Scientist: The target is a DUF2199 domain-containing protein from Lysobacter oculi.

Target sequence: MAAIFAFTCSCCGKLHAGSPSFGYKAPMHYDSLSDHDKESIATINDDLCKIEHPEGTDYFARAILELPIHGVDEPFLWGVWVSLSKESFEKYTSAWGKHDETDSYFGWFSNRLPHYPDTVNLKTNVRPRNGGARPILELQPSDHPLACHYHNGMTIKEAQVIAEDAMHGSS

Starting minibinder: RRRRRREELLKKFYILLVFLVDPKATEKQASYFYEDMLDIYTKQELFEKLDKYEKIAKKKGNKKALALIKEIREMLKQ

Backbone model:
């Protein structure tokens, strides 16, 4: 039987069961805007974000990064944002609910994750899903530790440390 | 209304996972740290996970987990 991720938290002493999942409600680019700019140049919903700067428009989609945990059935999950070219954003949104299984859109990682070196602008491919599901994110290979975890998996101990950092802010 | 029901559903999923890992554990021993599972998975994927968890619970005779799975399924149908 597949193992269920679990650990007794070193900070609070409680049992955490189930693979961790953490999410961002916006790309960092949106979060860095003033309240005025959020209202005047940005549009955001649960899945999509657009920021209309005078010098050009940034486009973002929310996607799911799955990191394998060795010996565990269900992955460590990050709900994150990815910037897309205008062309990719238009194709992704126009095919909503009718995506082809081979669709893939190049994009750039748009959140800074805890515990890792700077994750912003890591190269990705966005694989859309139908049925109301968010796209699955693929990280391109690199020496960055997040990409190494994506391609090689992480140990249970590594996953525990990252989960504790994300929950308790000890990084 | 939907936010409150969503929070209740999320809480019950994490309590279920605790019961699956340690059948002797209580709800008070559980911690609820996962924020986005219901945002990440579709309703169909959640039903598939419950099917998997039910097989685990039946194999071990875990009546607490089975009762909670039934409750969660009912909540998901709404």
């Amino acid at each position: 039987m597949a193992a269920i991720f679990a650990f007794t938290c070193s900070c609070c002493g409680k049992l955490h069961a189930g693979s961790p999942s953490f999410g961002y409600k916006a790309p960092m680019h949106y979060d860095s805007l003033s309240d005025h700019d959020k209202e005047s140049i940005a549009t955001i919903n649960d899945d999509l974000c657009k920021i209309e700067h005078p010098e050009g428009t940034d486009y973002f989609a929310r996607a799911i990064l799955e990191l394998p945990i060795h010996g565990v059935d269900e992955p460590f999950l990050w709900g994150v944002w990815v910037s897309l070219s205008k062309e990719s954003f238009e194709k992704y949104t126009s095919a909503w609910g009718k995506h082809d299984e081979t669709d893939s859109y190049f994009g750039w990682f748009s959140n800074r994750l805890p515990h890792y070196p700077d994750t912003v602008n890591l190269k990705t491919n966005v694989r859309p899903r139908n049925g109301g599901a968010r796209p699955i994110l693929e990280l391109q290979p690199s020496d960055h530790p997040l990409a190494c975890h994506y391609h090689n998996g992480m140990t249970i101990k590594e996953a525990q440390v990252i989960a504790e950092d994300a929950m308790h802010g000890s990084s | 209304r939907r936010r409150r029901r969503r929070e209740e559903l999320l809480k019950k999923f994490y309590i279920l996972l605790v019961f699956l890992v340690d059948p002797k554990a209580t709800e008070k021993q559980a911690s609820y740290f996962y924020e986005d599972m219901l945002d990440i998975y579709t309703k169909q994927e959640l039903f598939e996970k419950l099917d998997k968890y039910e097989k685990i619970a039946k194999k071990k005779g875990n009546k607490k987990a089975l009762a909670l799975i039934k409750e969660i399924r009912e909540m998901l149908k709404q």

Colleague: All structures and outcomes here are computed, not measured by experiment.

Scientist: What does Y14W+L17I+M37E+D39S do to the binder?

Colleague: It is predicted to bind worse, so the starting design remains our template. Originally, binder L17 in helix 1 rests on target A17 and G18, and binder D39 in helix 2 hydrogen-bonds through its backbone to target R134. Positions 14 and 37 only graze the target. The mutant has no reliable placement, so no single swap can be blamed.

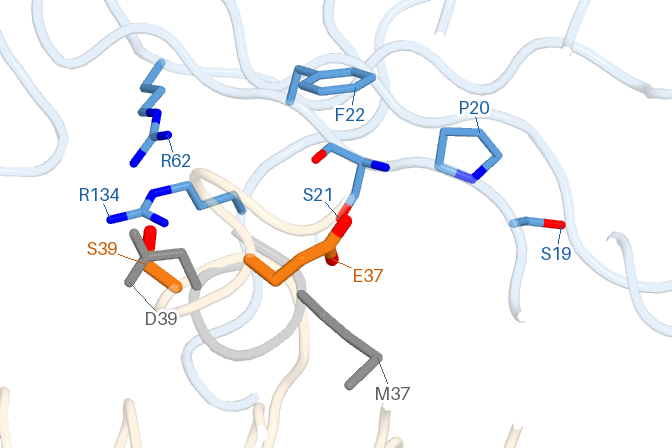
D39S and M37E overlaid on the earlier pose near target S21, F22, R62 and R134, with old side chains gray, new ones orange and target residues blue. Dashes in these pictures mark polar contacts in a single prediction; the text goes by what most predictions agree on, which may be fewer bonds.

Scientist: And M37I alone?

Colleague: It is predicted to bind about as well, and the template stays. Both methionine and isoleucine only brush target S21, although binder E35 gains contacts with target S21 and F22.

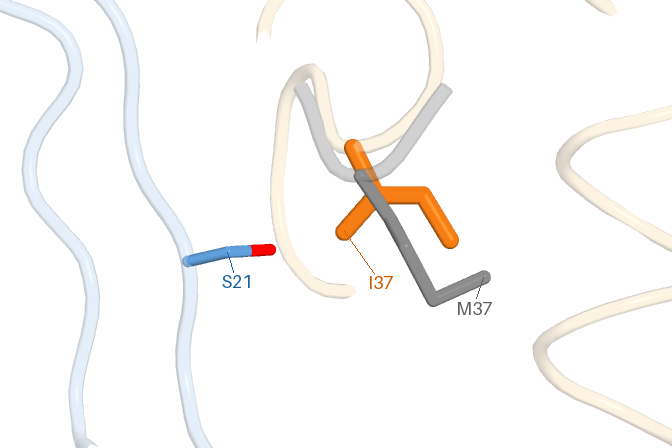
M37I beside target S21.

Scientist: What about Q29R+F33Y+Y34L, in the binder's first loop?

Colleague: Predicted binding hardly changes, so we keep the template. Arginine loses Q29's backbone hydrogen bond to target L15. Where F33 meets target H16, P20, F22 and M167, tyrosine keeps only F22, and L34 leaves target P20. The contacts don't explain why these losses are tolerated.

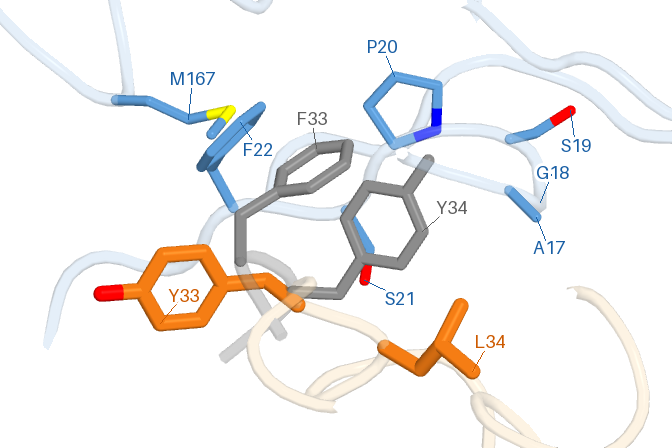
F33Y and Y34L near target P20, S21, F22 and M167.

Scientist: Next is L20Y+Q29E+F33V+Y41I.

Colleague: That mutant is predicted to bind more weakly and is dropped. In the template, binder L20 and Y41 make nonpolar contacts with target I4 and L77 respectively, while Q29 and F33 hold the loop against the target. The mutant's position is too uncertain to show which contacts survive.

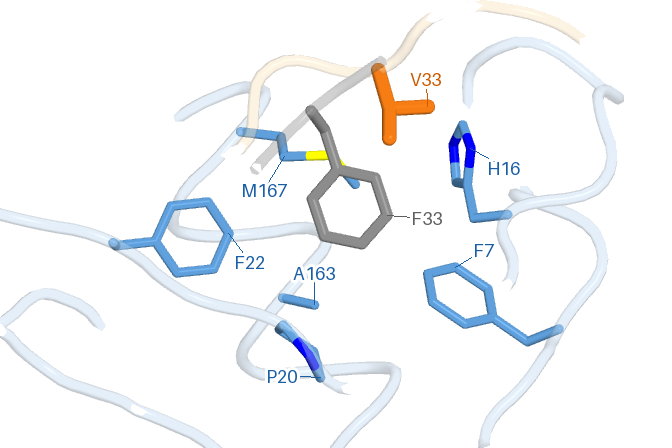
F33V near target H16, P20, F22 and M167.

Scientist: How does S31H+F33V+E45D fare?

Colleague: It is predicted to bind much like the template, which stays. Histidine still touches target K14 but loses serine's hydrogen bonds to target L15 and H16, and valine makes no lasting contact. In helix 3, aspartate preserves E45's salt bridge to target R129. New hydrogen bonds from binder M37 and Y41 to target S21 and E66 may compensate.

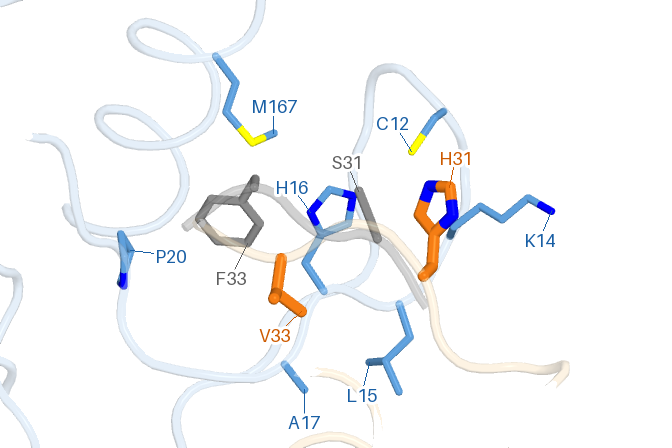
F33V and S31H near target K14, L15, H16 and M167.

Scientist: And S31Y by itself?

Colleague: Again, predicted binding and the template are unchanged. Tyrosine lies against target K14 and H16 without serine's hydrogen bonds, suggesting those bonds are replaceable.

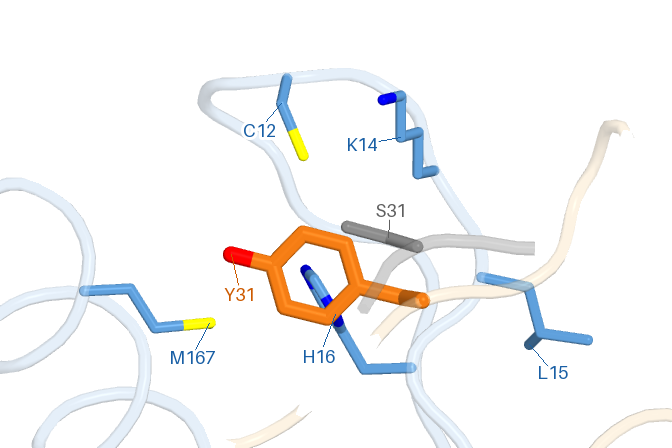
S31Y near target K14, L15 and H16.

Scientist: What happens with S31G+D36W+I40L?

Colleague: It is predicted to bind better and becomes the template. Glycine keeps the backbone bond to target L15. In helix 2, D36 meets target F22 and G23, whereas tryptophan's broad ring covers target S21 through K25, though without aspartate's hydrogen bond. Leucine retains target I64 and L77 and adds G79. Greater buried surface plausibly helps, but the swaps share the credit.

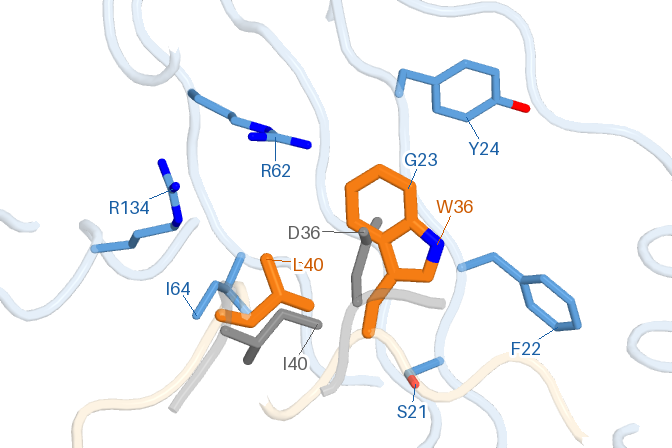
I40L and D36W near target S21, F22, G23, Y24 and I64.

Scientist: From there, L20I+F33S+Y41W+Y53R?

Colleague: Binding is predicted to be worse, so none is kept. Isoleucine loosens the contact with target I4. Serine hydrogen-bonds to target H16 but gives up the ring's contacts with target F7 and P20. Tryptophan stays on target L77, and arginine trades Y53's hydrogen bond to target E74 for salt bridges to D73 and E74. Lost nonpolar contact may outweigh the polar gains.

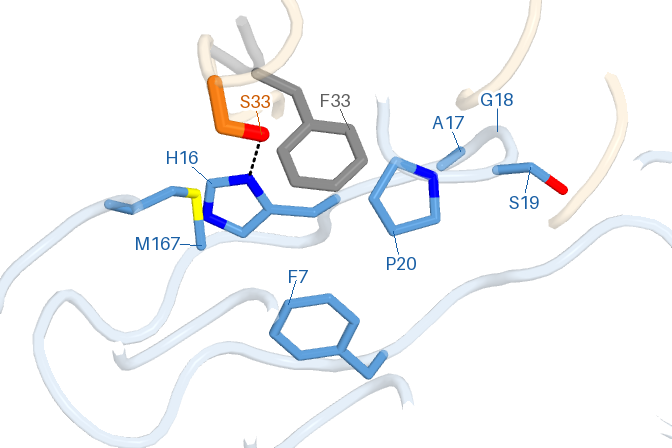
F33S near target F7, H16, P20 and M167.

Scientist: What does L40F do?

Colleague: It is predicted to bind more tightly, giving a new template. Phenylalanine keeps leucine's contacts with target I64, L77 and G79 and also reaches S21 and W78. The larger ring probably fills this mostly hydrophobic patch on the target's strands more completely.

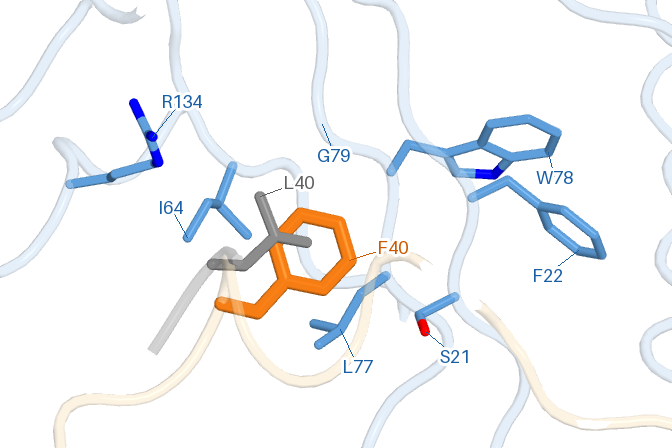
L40F among target S21, I64, L77, W78 and G79.

Scientist: Then V21L+Y32V+K52R+I56T?

Colleague: The prediction is essentially level, so the template holds. Leucine adds target A17 to valine's I4 and A6 contacts, and V32 meets target H16 and M167 as tyrosine does. Arginine moves the salt bridge from target D73 to E74, while position 56 stays marginal. Meanwhile, binder D39 loses a salt bridge to target R62, perhaps offsetting any gain.

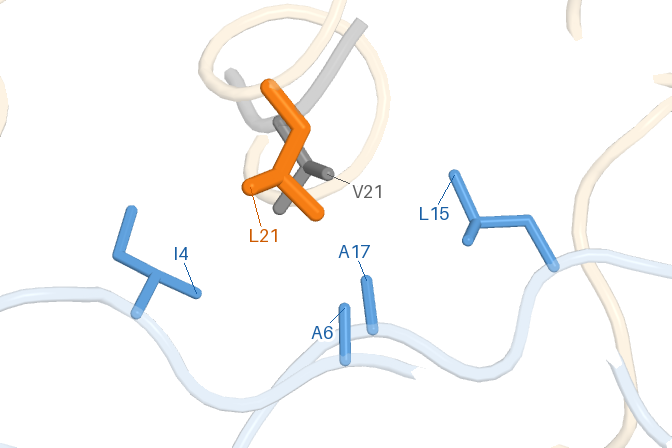
V21L near target I4, A6 and A17.

Scientist: What about M37I on this template?

Colleague: Here it is predicted to bind worse and is discarded. Position 37 still only skims target S21, but binder Y32 loses target H16 and M167, and binder Y34 loses target S19, while other contacts form. The effect seems indirect and dependent on the surrounding sequence.

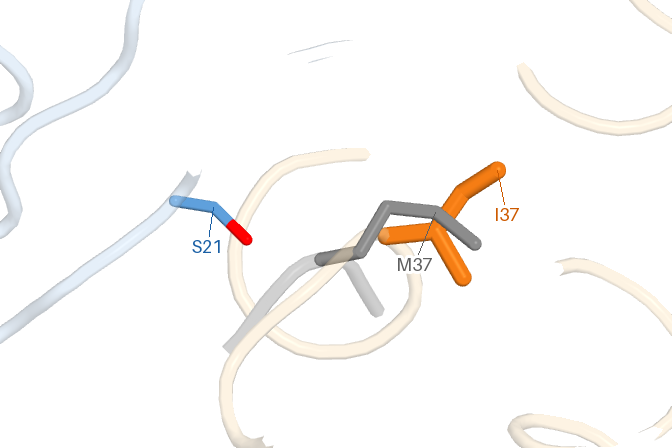
M37I beside target S21.

Scientist: How about L17F+A30F+Y41F+K59E?

Colleague: This mutant is predicted to bind better and takes over as template. F17 meets target I4, A17 and G18 just as leucine does, and F41 stays on target L77. Positions 30 and 59 make little or no contact. Elsewhere, binder Y14 and V18 engage target L15, and binder K28's backbone bonds to target K14. The binder may sit more snugly, but no swap is isolated.

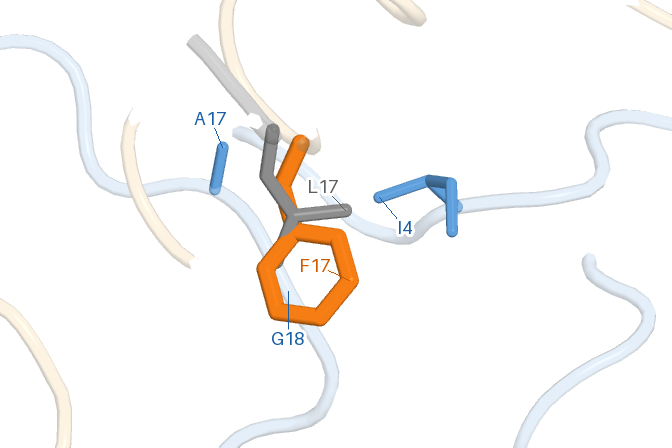
L17F near target I4, A17 and G18.

Scientist: And E45R?

Colleague: It is predicted to bind far more weakly, so glutamate stays. E45 forms a salt bridge with target R129, and the mutant finds no dependable binding position. Arginine probably turns attraction into repulsion, which fits the tolerance of aspartate earlier.

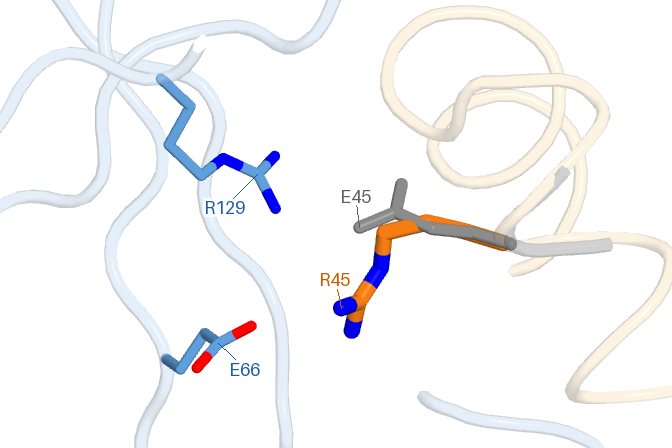
E45R overlaid on the earlier pose near target E66 and R129.

Scientist: What comes of V21Y?

Colleague: The mutant is predicted to bind worse, and valine remains. Tyrosine keeps target I4 and A6 and adds L15, so the contacts alone don't explain it. With leucine tolerated in an earlier combination, the ring may be too bulky or polar for this spot.

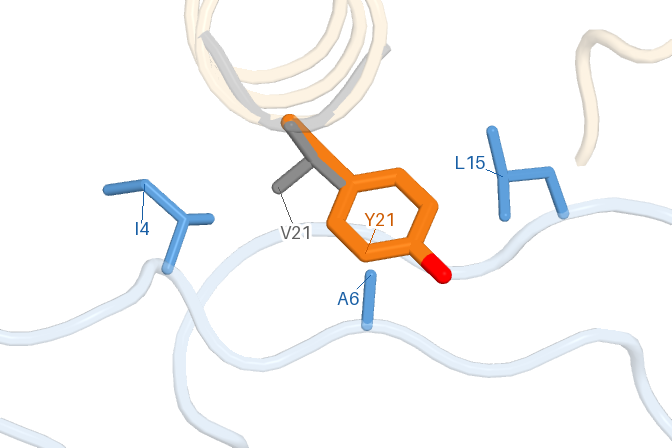
V21Y near target I4, A6 and L15.

Scientist: Next, Q29I+Y34L+E45Y?

Colleague: It is predicted to bind much worse, with no trustworthy placement, and is dropped. In the template, Q29's backbone bonds to target L15, and Y34 now spreads over target G18, S19, P20, F22 and M167. Losing that ring could hurt, as could removing the charge facing target R129, but the effects can't be separated.

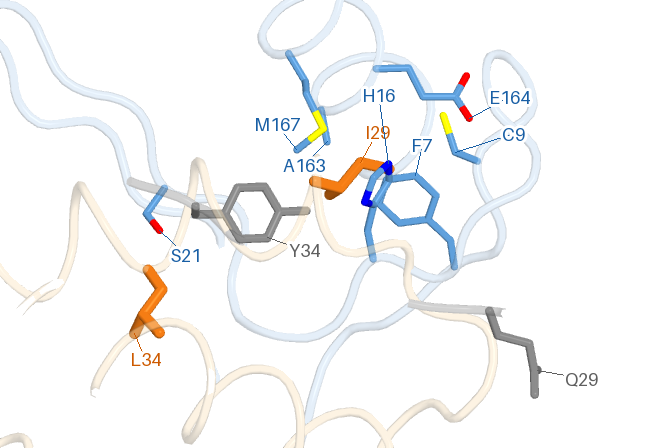
Y34L and Q29I overlaid on the earlier pose near target F7, H16, S21 and M167.

Scientist: What about F40N?

Colleague: Far weaker binding is predicted, so phenylalanine stays. Asparagine retains target I64 but loses S21, L77, W78 and G79. A small polar side chain probably leaves the hydrophobic patch poorly covered.

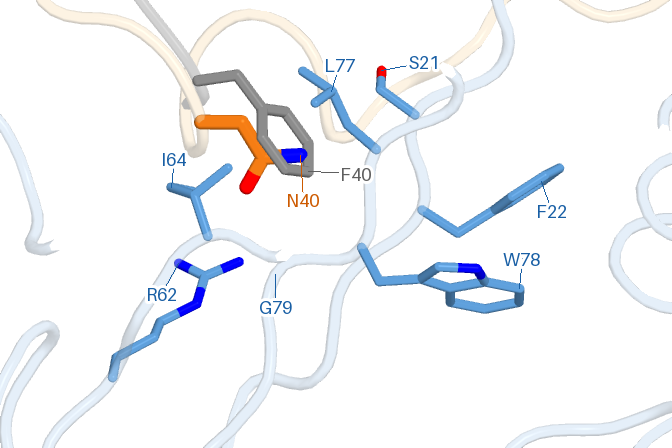
F40N among target S21, I64, L77, W78 and G79.

Scientist: And Q29E+D39A+F40Y+K52L?

Colleague: It is predicted to bind much more weakly, leaving the template in place. D39A and K52L remove the charges paired with target R62 and E74, F40Y brings a hydroxyl to the hydrophobic patch, and Q29E adds a charge to the loop. Without a credible modelled complex, the cause remains open.

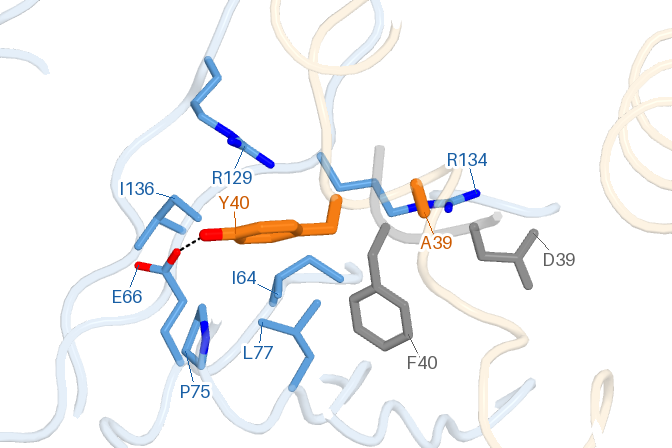
F40Y and D39A near target I64, L77 and R134.

Scientist: How does Q29L+G31S+W36Y+T42S turn out?

Colleague: This one is predicted to bind far worse and is set aside. Positions 29 and 31 both lose their backbone bonds to target L15, and serine 42 loses threonine's contact with target G132 and A133. Y36 keeps target G23 and hydrogen-bonds to target R62, but abandons F22, Y24 and K25. Several anchors seem to loosen together.

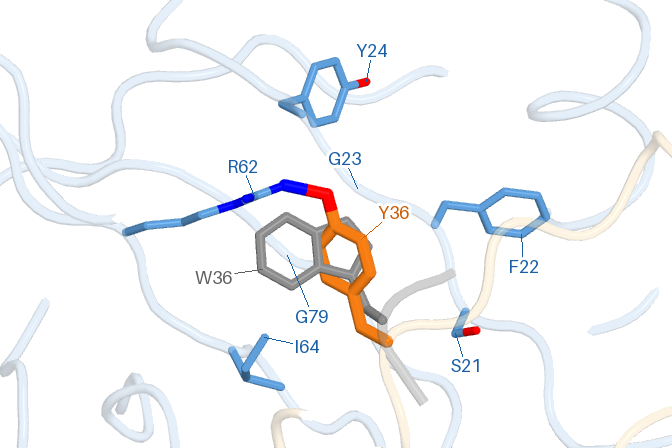
W36Y near target F22, G23, Y24 and R62, with the old binder overlaid on the new pose.

Scientist: Which design is best overall?

Colleague: The template carrying L17F+A30F+S31G+D36W+I40F+Y41F+K59E. It is predicted to bind far better than the start, with a confidently modelled interface.

Final sequence: RRRRRREELLKKFYILFVFLVDPKATEKQFGYFYEWMLDFFTKQELFEKLDKYEKIAKEKGNKKALALIKEIREMLKQ

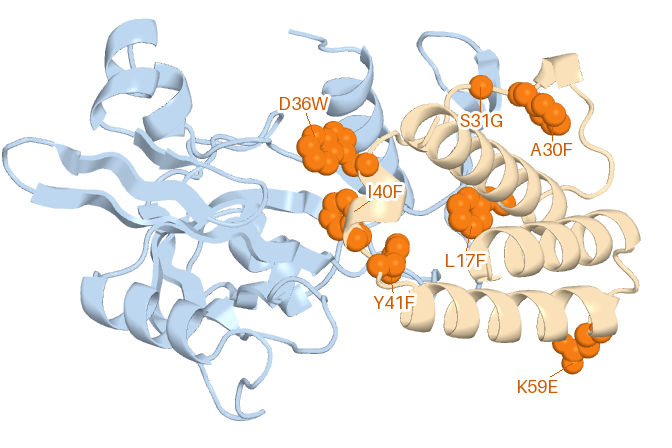
The final complex, with the target pale blue, the binder pale orange and side chains differing from the start as orange spheres.

Scientist: So what does this target want from a binder?

Colleague: The predictions most clearly favor phenylalanine at binder position 40, against target I64, L77 and W78, and an acidic residue at 45, facing target R129. Each is supported by single swaps.

With less direct evidence, they favor tryptophan at 36 over target F22 through K25, tyrosine at 34 by target P20 and M167, and backbone bonds from 29 and 31 to target L15. Nonpolar side chains at 17, 20 and 21 cover target I4, and another at 41 meets L77. Binder D39 pairs with target R62, and binder K49 and K52 with target E74.

The predictions argue against a small polar residue at 40, a positive charge at 45, tyrosine at 21 and, on the improved template, isoleucine at 37.